Side-chain changes in a nanobody designed against a DUF503 protein

The target, a DUF503 domain-containing protein from Planctomycetota (possibly a single domain of it): MVVGILRIKLLLRGCHSLKEKRRILRSLKDQIRGKFGVSVAETDSQDSWQTAEIGVAVVGSESPFVYDVLTTISNFTRLFRGAEVCDCRTEVVEPEPD

The starting nanobody (VHH): QVQLVESGGGLVQAGGSLRLSCAASGRTSSLKAMGWFRRAPGKEREFVATISFVLDFPFYTDSVKGRFTISRDHAKNTVSLQMNSLRPEDTAVYYCAAARSMYAFDLEENYDYWGQGTRVTVSA

Predicted complex (target, then binder):
Amino acid sequence: MVVGILRIKLLLRGCHSLKEKRRILRSLKDQIRGKFGVSVAETDSQDSWQTAEIGVAVVGSESPFVYDVLTTISNFTRLFRGAEVCDCRTEVVEPEPD
Amino acid sequence: QVQLVESGGGLVQAGGSLRLSCAASGRTSSLKAMGWFRRAPGKEREFVATISFVLDFPFYTDSVKGRFTISRDHAKNTVSLQMNSLRPEDTAVYYCAAARSMYAFDLEENYDYWGQGTRVTVSA
């Protein structure tokens, strides 16, 4: 079993309020969940409406496949209207067996 | 080595349709994505569409969304681009491209193999 983690930092240049930020991020998160069937959450605690971080987690059996899924999600996010990707971090870990 | 062969280009009136195909041969098992770029007269080559081989997930440039559909035929190692509602601004040479990795798939420098191109002309 391997666990893939993708962290994406975003700049929301056209965002003018915290309400608008929540709407943009809900749309992005919903699309990622719907298209890829993965776990996704907002992971930042900042009150700035121009920045955000989302986290994605996926479970799989093979590290290369999990990396490819996360890379596809990062490309999807790069093309999402309303947000600019500033940084992506990908990690795939194999939890220790009992 | 991978060889890419395009087919399906031609002349069509505005509002019409064309279907491009790209057949991949050689050491294709290393490929992670295949897609299409185009070059209009006097312009730089631009991204059109790519399909990621993981989940067969498609990506499109904004100007073709809803009109073009990229698809993959696993049995024939081919990728097709169905182009509907064609406009004169879609006139270009269309190039098939393939990548062994999928970093910033809209950038041509991330593609390892290229076809020779097929001309599409859309008349008013």

The site was mostly helical, comprising target Lys35 and Phe36 and a stretch from Phe65 to Leu79. It mixed hydrophobic side chains (Phe36, Phe65, Val69, Phe76, Leu79) with polar ones (Thr71, Thr72, Asn75) and charged ones (Lys35, Asp68, Arg78). In the starting nanobody, Lys32 of CDR1 formed a salt bridge with target Asp68, CDR2 supplied most of the hydrophobic packing, and CDR3 met target Thr71, Asn75 and Arg78. Residues are numbered sequentially along each chain, without an antibody numbering scheme.

However plausible they seem, all structures and binding effects here were computed, not measured. Each candidate was made from, and compared with, the best design up to that point, called the baseline.

1. Phe59→Gly, in the binder's CDR2, made predicted binding much weaker. The phenylalanine ring had rested against target Thr72, Asn75, Phe76 and Leu79, and without it the nanobody could not be placed reliably on the target. Glycine has no side chain and loosens the backbone, so both lost packing and a less stable CDR2 were plausible causes.

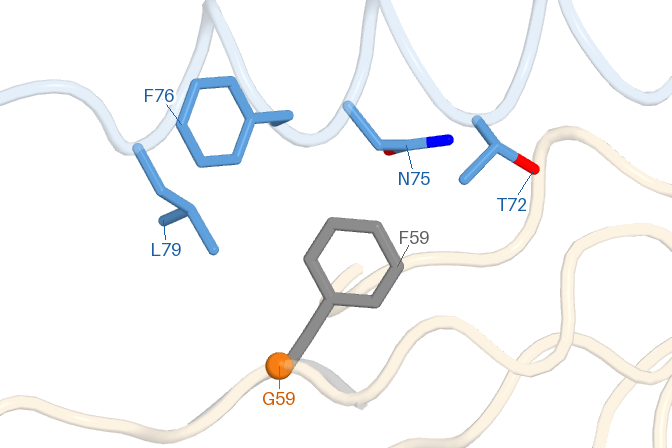
Phe59→Gly laid onto the baseline pose, with the old residue in gray, the new in orange, and target Thr72, Asn75, Phe76 and Leu79 in blue. Dashes in these pictures mark polar contacts in a single prediction; only those that persist from model to model count as bonds in the text.

2. With Ser52→Asn in CDR2, the candidate ranked far below the baseline. Serine had made a hydrogen bond to target Thr72, whereas the asparagine variant gave no dependable model of the complex. An amide can also form hydrogen bonds, but its reach and geometry differ from those of a hydroxyl and may have suited this spot poorly.

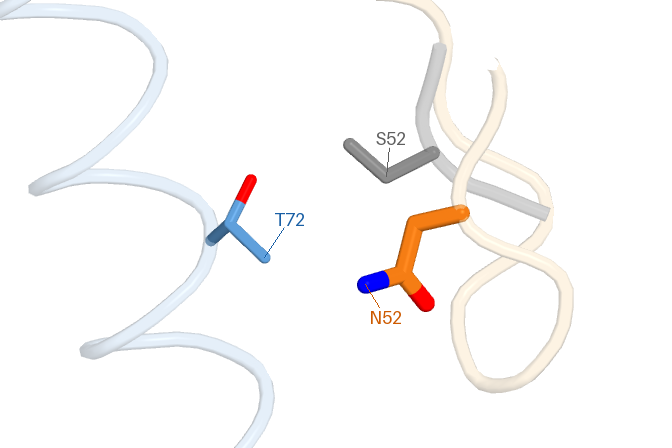
The binder's Ser52→Asn mutation beside target Thr72.

3. The CDR2 mutation Phe57→Gln sharply weakened predicted binding. Phe57 had spanned two parts of the site, touching target Lys35 and Phe36 as well as Thr72 and Phe76. With glutamine, no convincing bound arrangement emerged. A flexible, polar side chain was probably a poor substitute for a ring lying against two aromatic target residues.

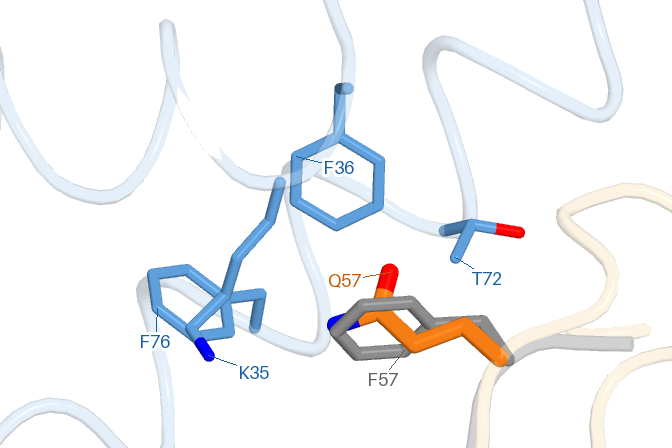
Phe57→Gln superimposed on the baseline pose, with target Lys35, Phe36, Thr72 and Phe76.

4. Pro58→Gly in CDR2 and Asn110→Glu in CDR3 were made together, and the pair ranked much lower. Neither original residue had touched the target consistently, and the new complex was too uncertain to interpret, so direct contacts did not explain the result. Proline may have stiffened the backbone between binder Phe57 and Phe59, but its loss could not be separated from the added charge at position 110.

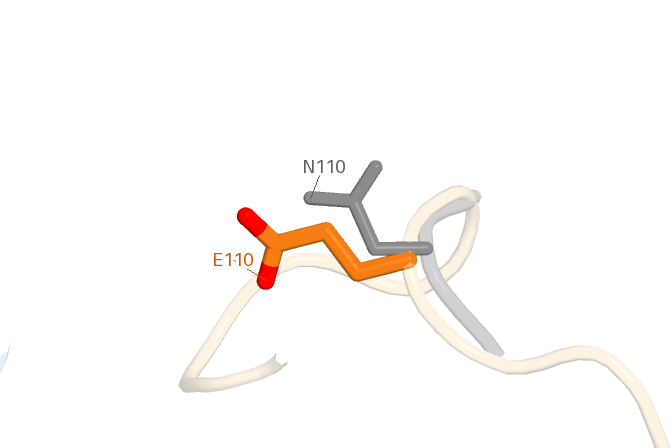
Asn110→Glu laid onto the baseline pose, with no target residue near enough to be drawn.

5. Combining Val54→Trp with Leu55→Ala, both in CDR2, gave far weaker predicted binding. Val54 had sat against target Phe65, Asp68 and Val69, and Leu55 against target Phe36. The double mutant had no well-defined position on the target. Tryptophan may have crowded the helix, or alanine may have left hydrophobic surface uncovered, and neither mutation was tested alone.

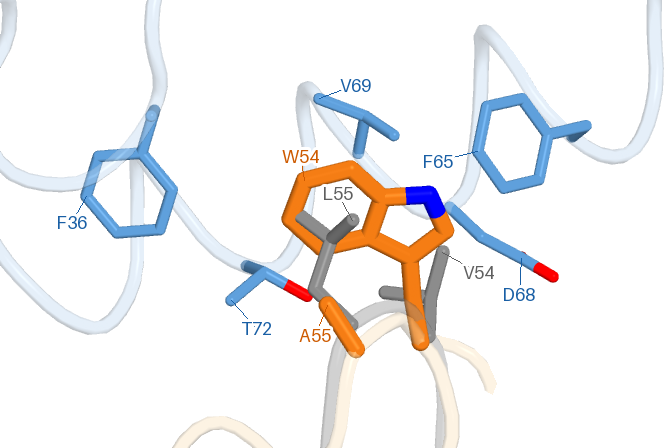
Val54→Trp and Leu55→Ala overlaid on the baseline pose, with target Phe36, Phe65, Asp68, Val69 and Thr72.

6. A candidate carrying Phe57→Ile in CDR2 ranked far lower, leaving the starting design as the baseline. As with glutamine, the ring's contacts with target Lys35, Phe36, Thr72 and Phe76 gave way to an unreliable model. Isoleucine is hydrophobic, so the two results together suggested that this position also depended on the reach and flat face of an aromatic ring.

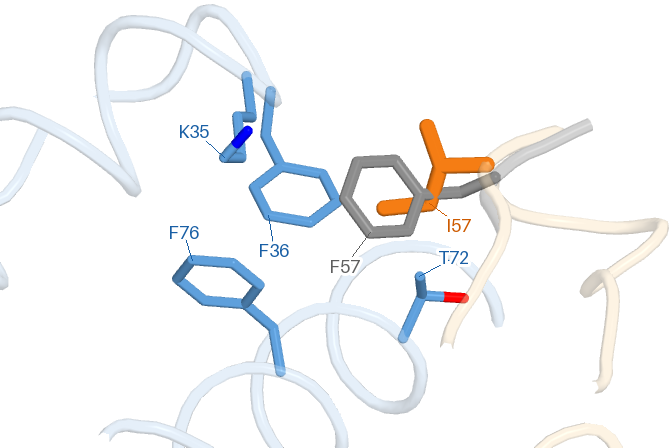
Phe57→Ile placed on the baseline pose, among target Lys35, Phe36, Thr72 and Phe76.

7. Phe105→Val, in CDR3, made predicted binding much stronger. Like the phenylalanine, valine lay against target Asn75 and formed a backbone hydrogen bond to it. Elsewhere, binder Leu55 gained contacts with target Val69 and Thr72, while binder Ala104 lost its backbone hydrogen bond to Asn75. The unchanged contacts at position 105 did not explain the gain, though a smaller side chain may have let the loops settle more comfortably on the helix. This candidate became the baseline.

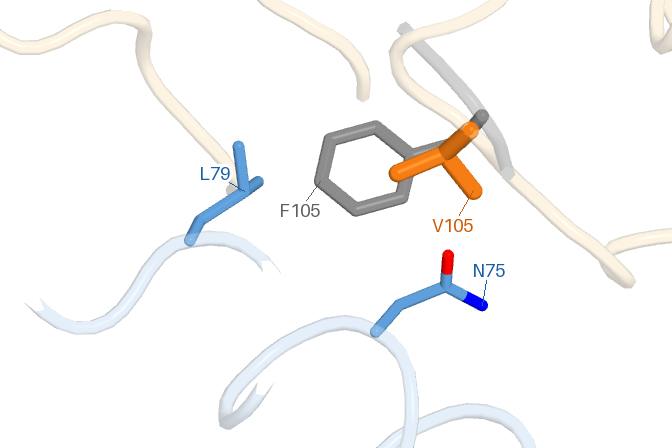
Phe105→Val next to target Asn75 and Leu79.

8. After Val54→His in CDR2, the ranking was essentially unchanged. In this baseline, valine touched target Phe65 and Asp68. Histidine gave up Phe65 but stayed against Asp68 and formed a hydrogen bond to it. The new polar interaction seemed roughly to offset the lost hydrophobic one, and Val54 was retained.

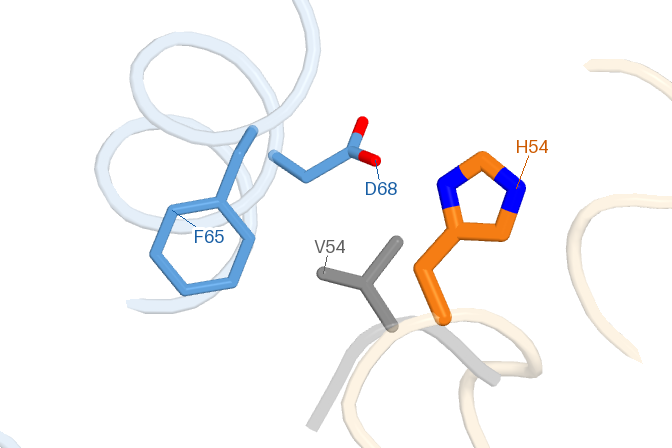
Val54→His with target Phe65 and Asp68.

9. Enlarging a CDR2 ring through Phe59→Trp weakened predicted binding. Tryptophan kept the contacts with target Thr72, Asn75 and Leu79 but lost the one with Phe76. Binder Met102 also exchanged its contact with target Thr72 for one with Asp68. The larger indole probably could not sit as the phenyl ring had, and Phe59 stayed in the baseline.

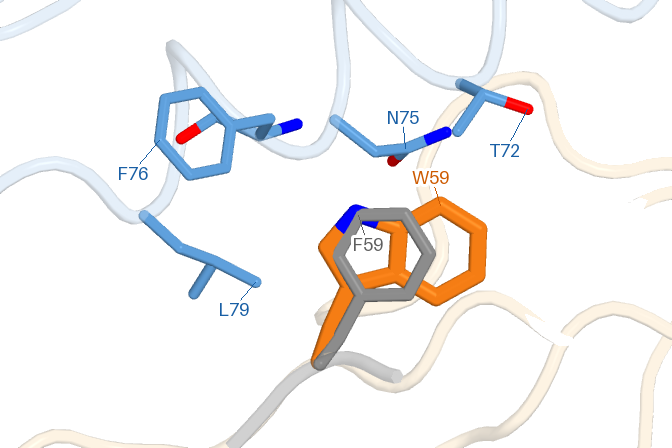
Phe59→Trp shown with target Thr72, Asn75, Phe76 and Leu79.

10. The combination of Ser52→Thr in CDR2 and Asp106→Trp in CDR3 ranked higher. Position 52 only grazed target Thr72, both before and after. Asp106 had formed a salt bridge with target Arg78 and touched Leu79, whereas tryptophan lay across Asn75, Arg78 and Leu79. A backbone hydrogen bond to Asn75 passed from binder Val105 to Ala104, and binder Met102 reached target Asp68. Binder Phe47 and Leu55 lost contact with target Leu79 and Thr72, respectively. An indole can cover both an arginine and a neighboring leucine, which may have outweighed the salt bridge, although the pairing left each mutation's share unknown. Both were carried into the new baseline.

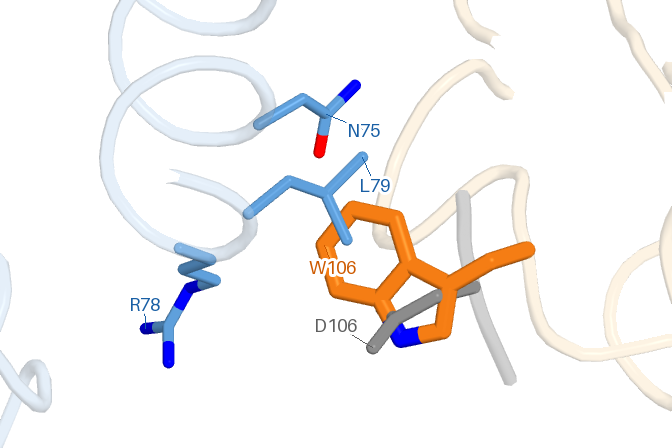
Asp106→Trp alongside target Asn75, Arg78 and Leu79.

11. When Thr52→His in CDR2 was paired with Tyr103→Asn in CDR3, predicted binding became far weaker. Thr52 had only brushed target Thr72, and Tyr103 had made similarly light contact with target Thr71 and Asn75. The mutant yielded no trustworthy complex. Such marginal contacts did not account for so large a drop; either mutation might instead have disturbed the shape of its loop.

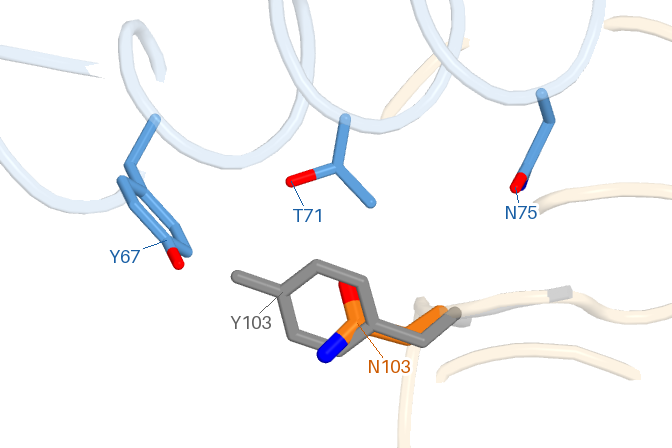
Tyr103→Asn laid onto the baseline pose, near target Tyr67, Thr71 and Asn75.

12. Val54→Met in CDR2 put the candidate far below the baseline. Methionine touched target Phe65 and Asp68, just as valine had, and binder Leu55 even regained contact with target Thr72. The contacts therefore left the drop unexplained. Size alone was also an unlikely reason, since the larger histidine had been tolerated here in an earlier baseline.

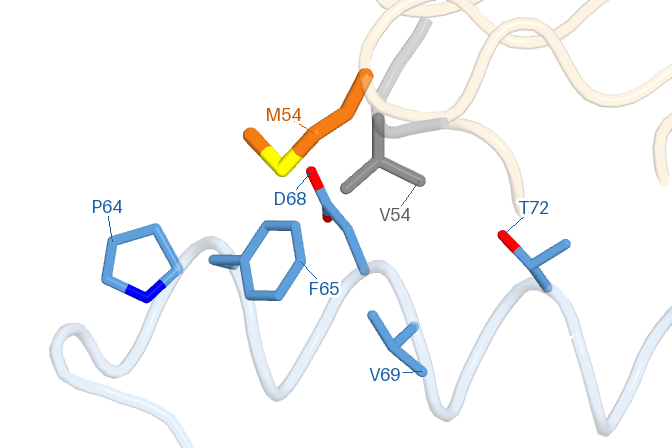
Val54→Met with target Pro64, Phe65, Asp68, Val69 and Thr72.

13. The single CDR2 mutation Thr52→Tyr gave weaker predicted binding. Where threonine had scarcely reached target Thr72, tyrosine pressed against it and formed a hydrogen bond to target Asn75. However, the backbone hydrogen bond from binder Ala104 to Asn75 disappeared. Tyrosine may have competed with CDR3 for that asparagine, so that a new interaction came at the price of an existing one.

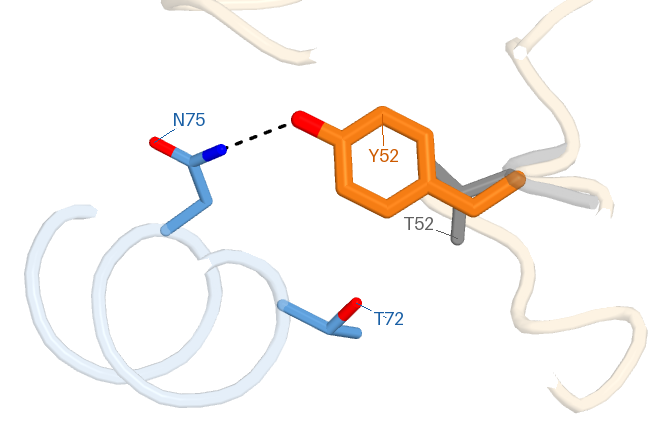
Thr52→Tyr beside target Thr72 and Asn75.

14. With Trp106→Gln in CDR3, the design ranked lower. Glutamine kept the contact with target Leu79 but no longer covered Asn75 or Arg78. Other binder residues picked up interactions: Phe47 touched Leu79, Tyr103 formed a hydrogen bond to Arg78, and the Val105 backbone formed one to Asn75. These did not make up the difference, which suggested that the broad face of tryptophan was valuable in its own right.

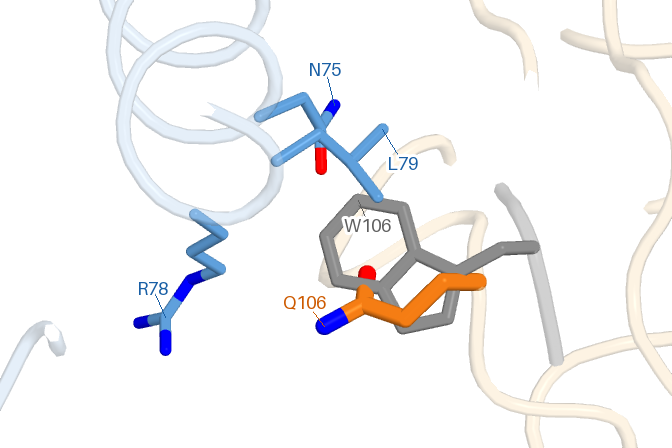
Trp106→Gln shown with target Asn75, Arg78 and Leu79.

15. Phe59→Leu in CDR2 left predicted binding weaker than that of the baseline, which was still candidate 10. Leucine reached target Asn75, Phe76 and Leu79 but missed Thr72. Tryptophan had missed Phe76, and glycine had removed the side chain altogether. Of the residues tried, only phenylalanine appeared to have the shape to span the whole patch.

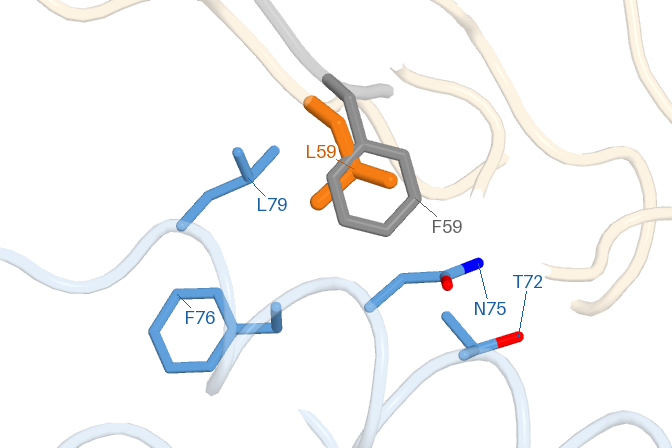
Phe59→Leu among target Thr72, Asn75, Phe76 and Leu79.

16. Met102→Leu in CDR3 strengthened predicted binding. Leucine preserved the packing against target Asp68 and Thr71 and the backbone hydrogen bond to Asn75, while giving up contact with Thr72. Binder Val54 also regained its contact with target Val69. Leucine is hydrophobic like methionine but less flexible, so it may have fitted this surface with a smaller loss of freedom. The mutation joined the baseline.

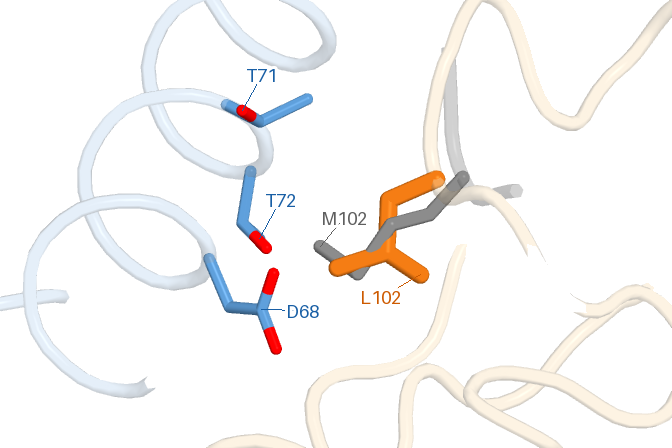
Met102→Leu next to target Asp68, Thr71 and Thr72.

17. A candidate with Leu102→Arg in CDR3 ranked much lower. Leucine had rested on target Asp68 and Thr71, with its backbone hydrogen-bonded to Asn75, but the arginine variant could not be positioned with any certainty. Although Asp68 offered an opposite charge, it already had a partner in binder Lys32. A long, charged side chain was probably hard to accommodate where methionine and leucine had fitted.

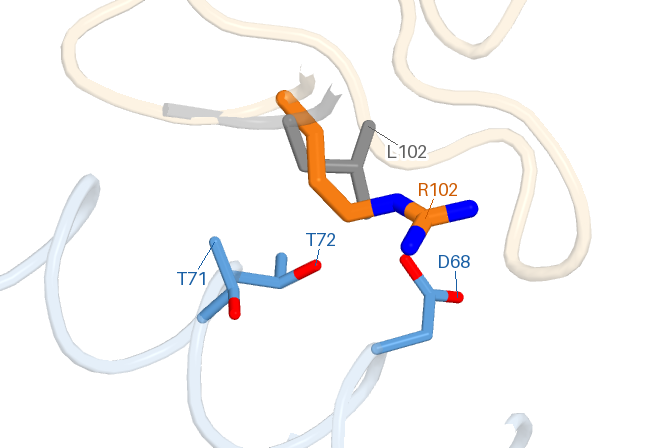
Leu102→Arg with target Asp68, Thr71 and Thr72.

The best design overall was candidate 16, which carried Ser52→Thr, Met102→Leu, Phe105→Val and Asp106→Trp. It ranked far above the starting nanobody, and its interface was predicted with confidence.

Its sequence: QVQLVESGGGLVQAGGSLRLSCAASGRTSSLKAMGWFRRAPGKEREFVATITFVLDFPFYTDSVKGRFTISRDHAKNTVSLQMNSLRPEDTAVYYCAAARSLYAVWLEENYDYWGQGTRVTVSA

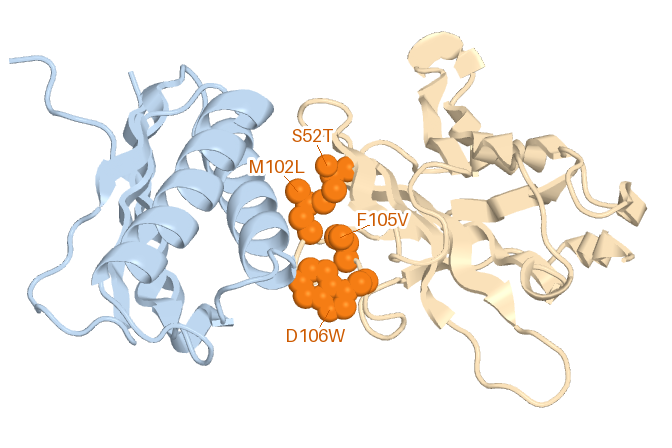
The whole final complex, with the target in pale blue, the binder in pale orange, and the side chains that differ from the start as orange spheres.

Against this target, the predictions favored a pair of phenylalanines in CDR2: Phe57 against target Lys35, Phe36, Thr72 and Phe76, and Phe59 against Thr72, Asn75, Phe76 and Leu79. In the best design, binder Val54 and Leu55 covered target Phe65 and Val69, and binder Lys32, which was never varied, paired with target Asp68. In CDR3, the preferred side chains were hydrophobic and differed in shape: leucine at 102, compact valine at 105, and broad tryptophan at 106 over target Asn75, Arg78 and Leu79. The backbones of binder Leu102 and Ala104 supplied hydrogen bonds to Asn75, and the leading designs kept a small hydroxyl residue at position 52.

The predictions argued against replacing either CDR2 phenylalanine, even with another hydrophobic residue. They also disfavored asparagine or tyrosine at binder position 52, methionine at 54, arginine at 102, phenylalanine at 105 and glutamine at 106. Overall, they favored side chains shaped to fit the helical surface, and an extra contact or hydrogen bond was no guarantee of stronger predicted binding.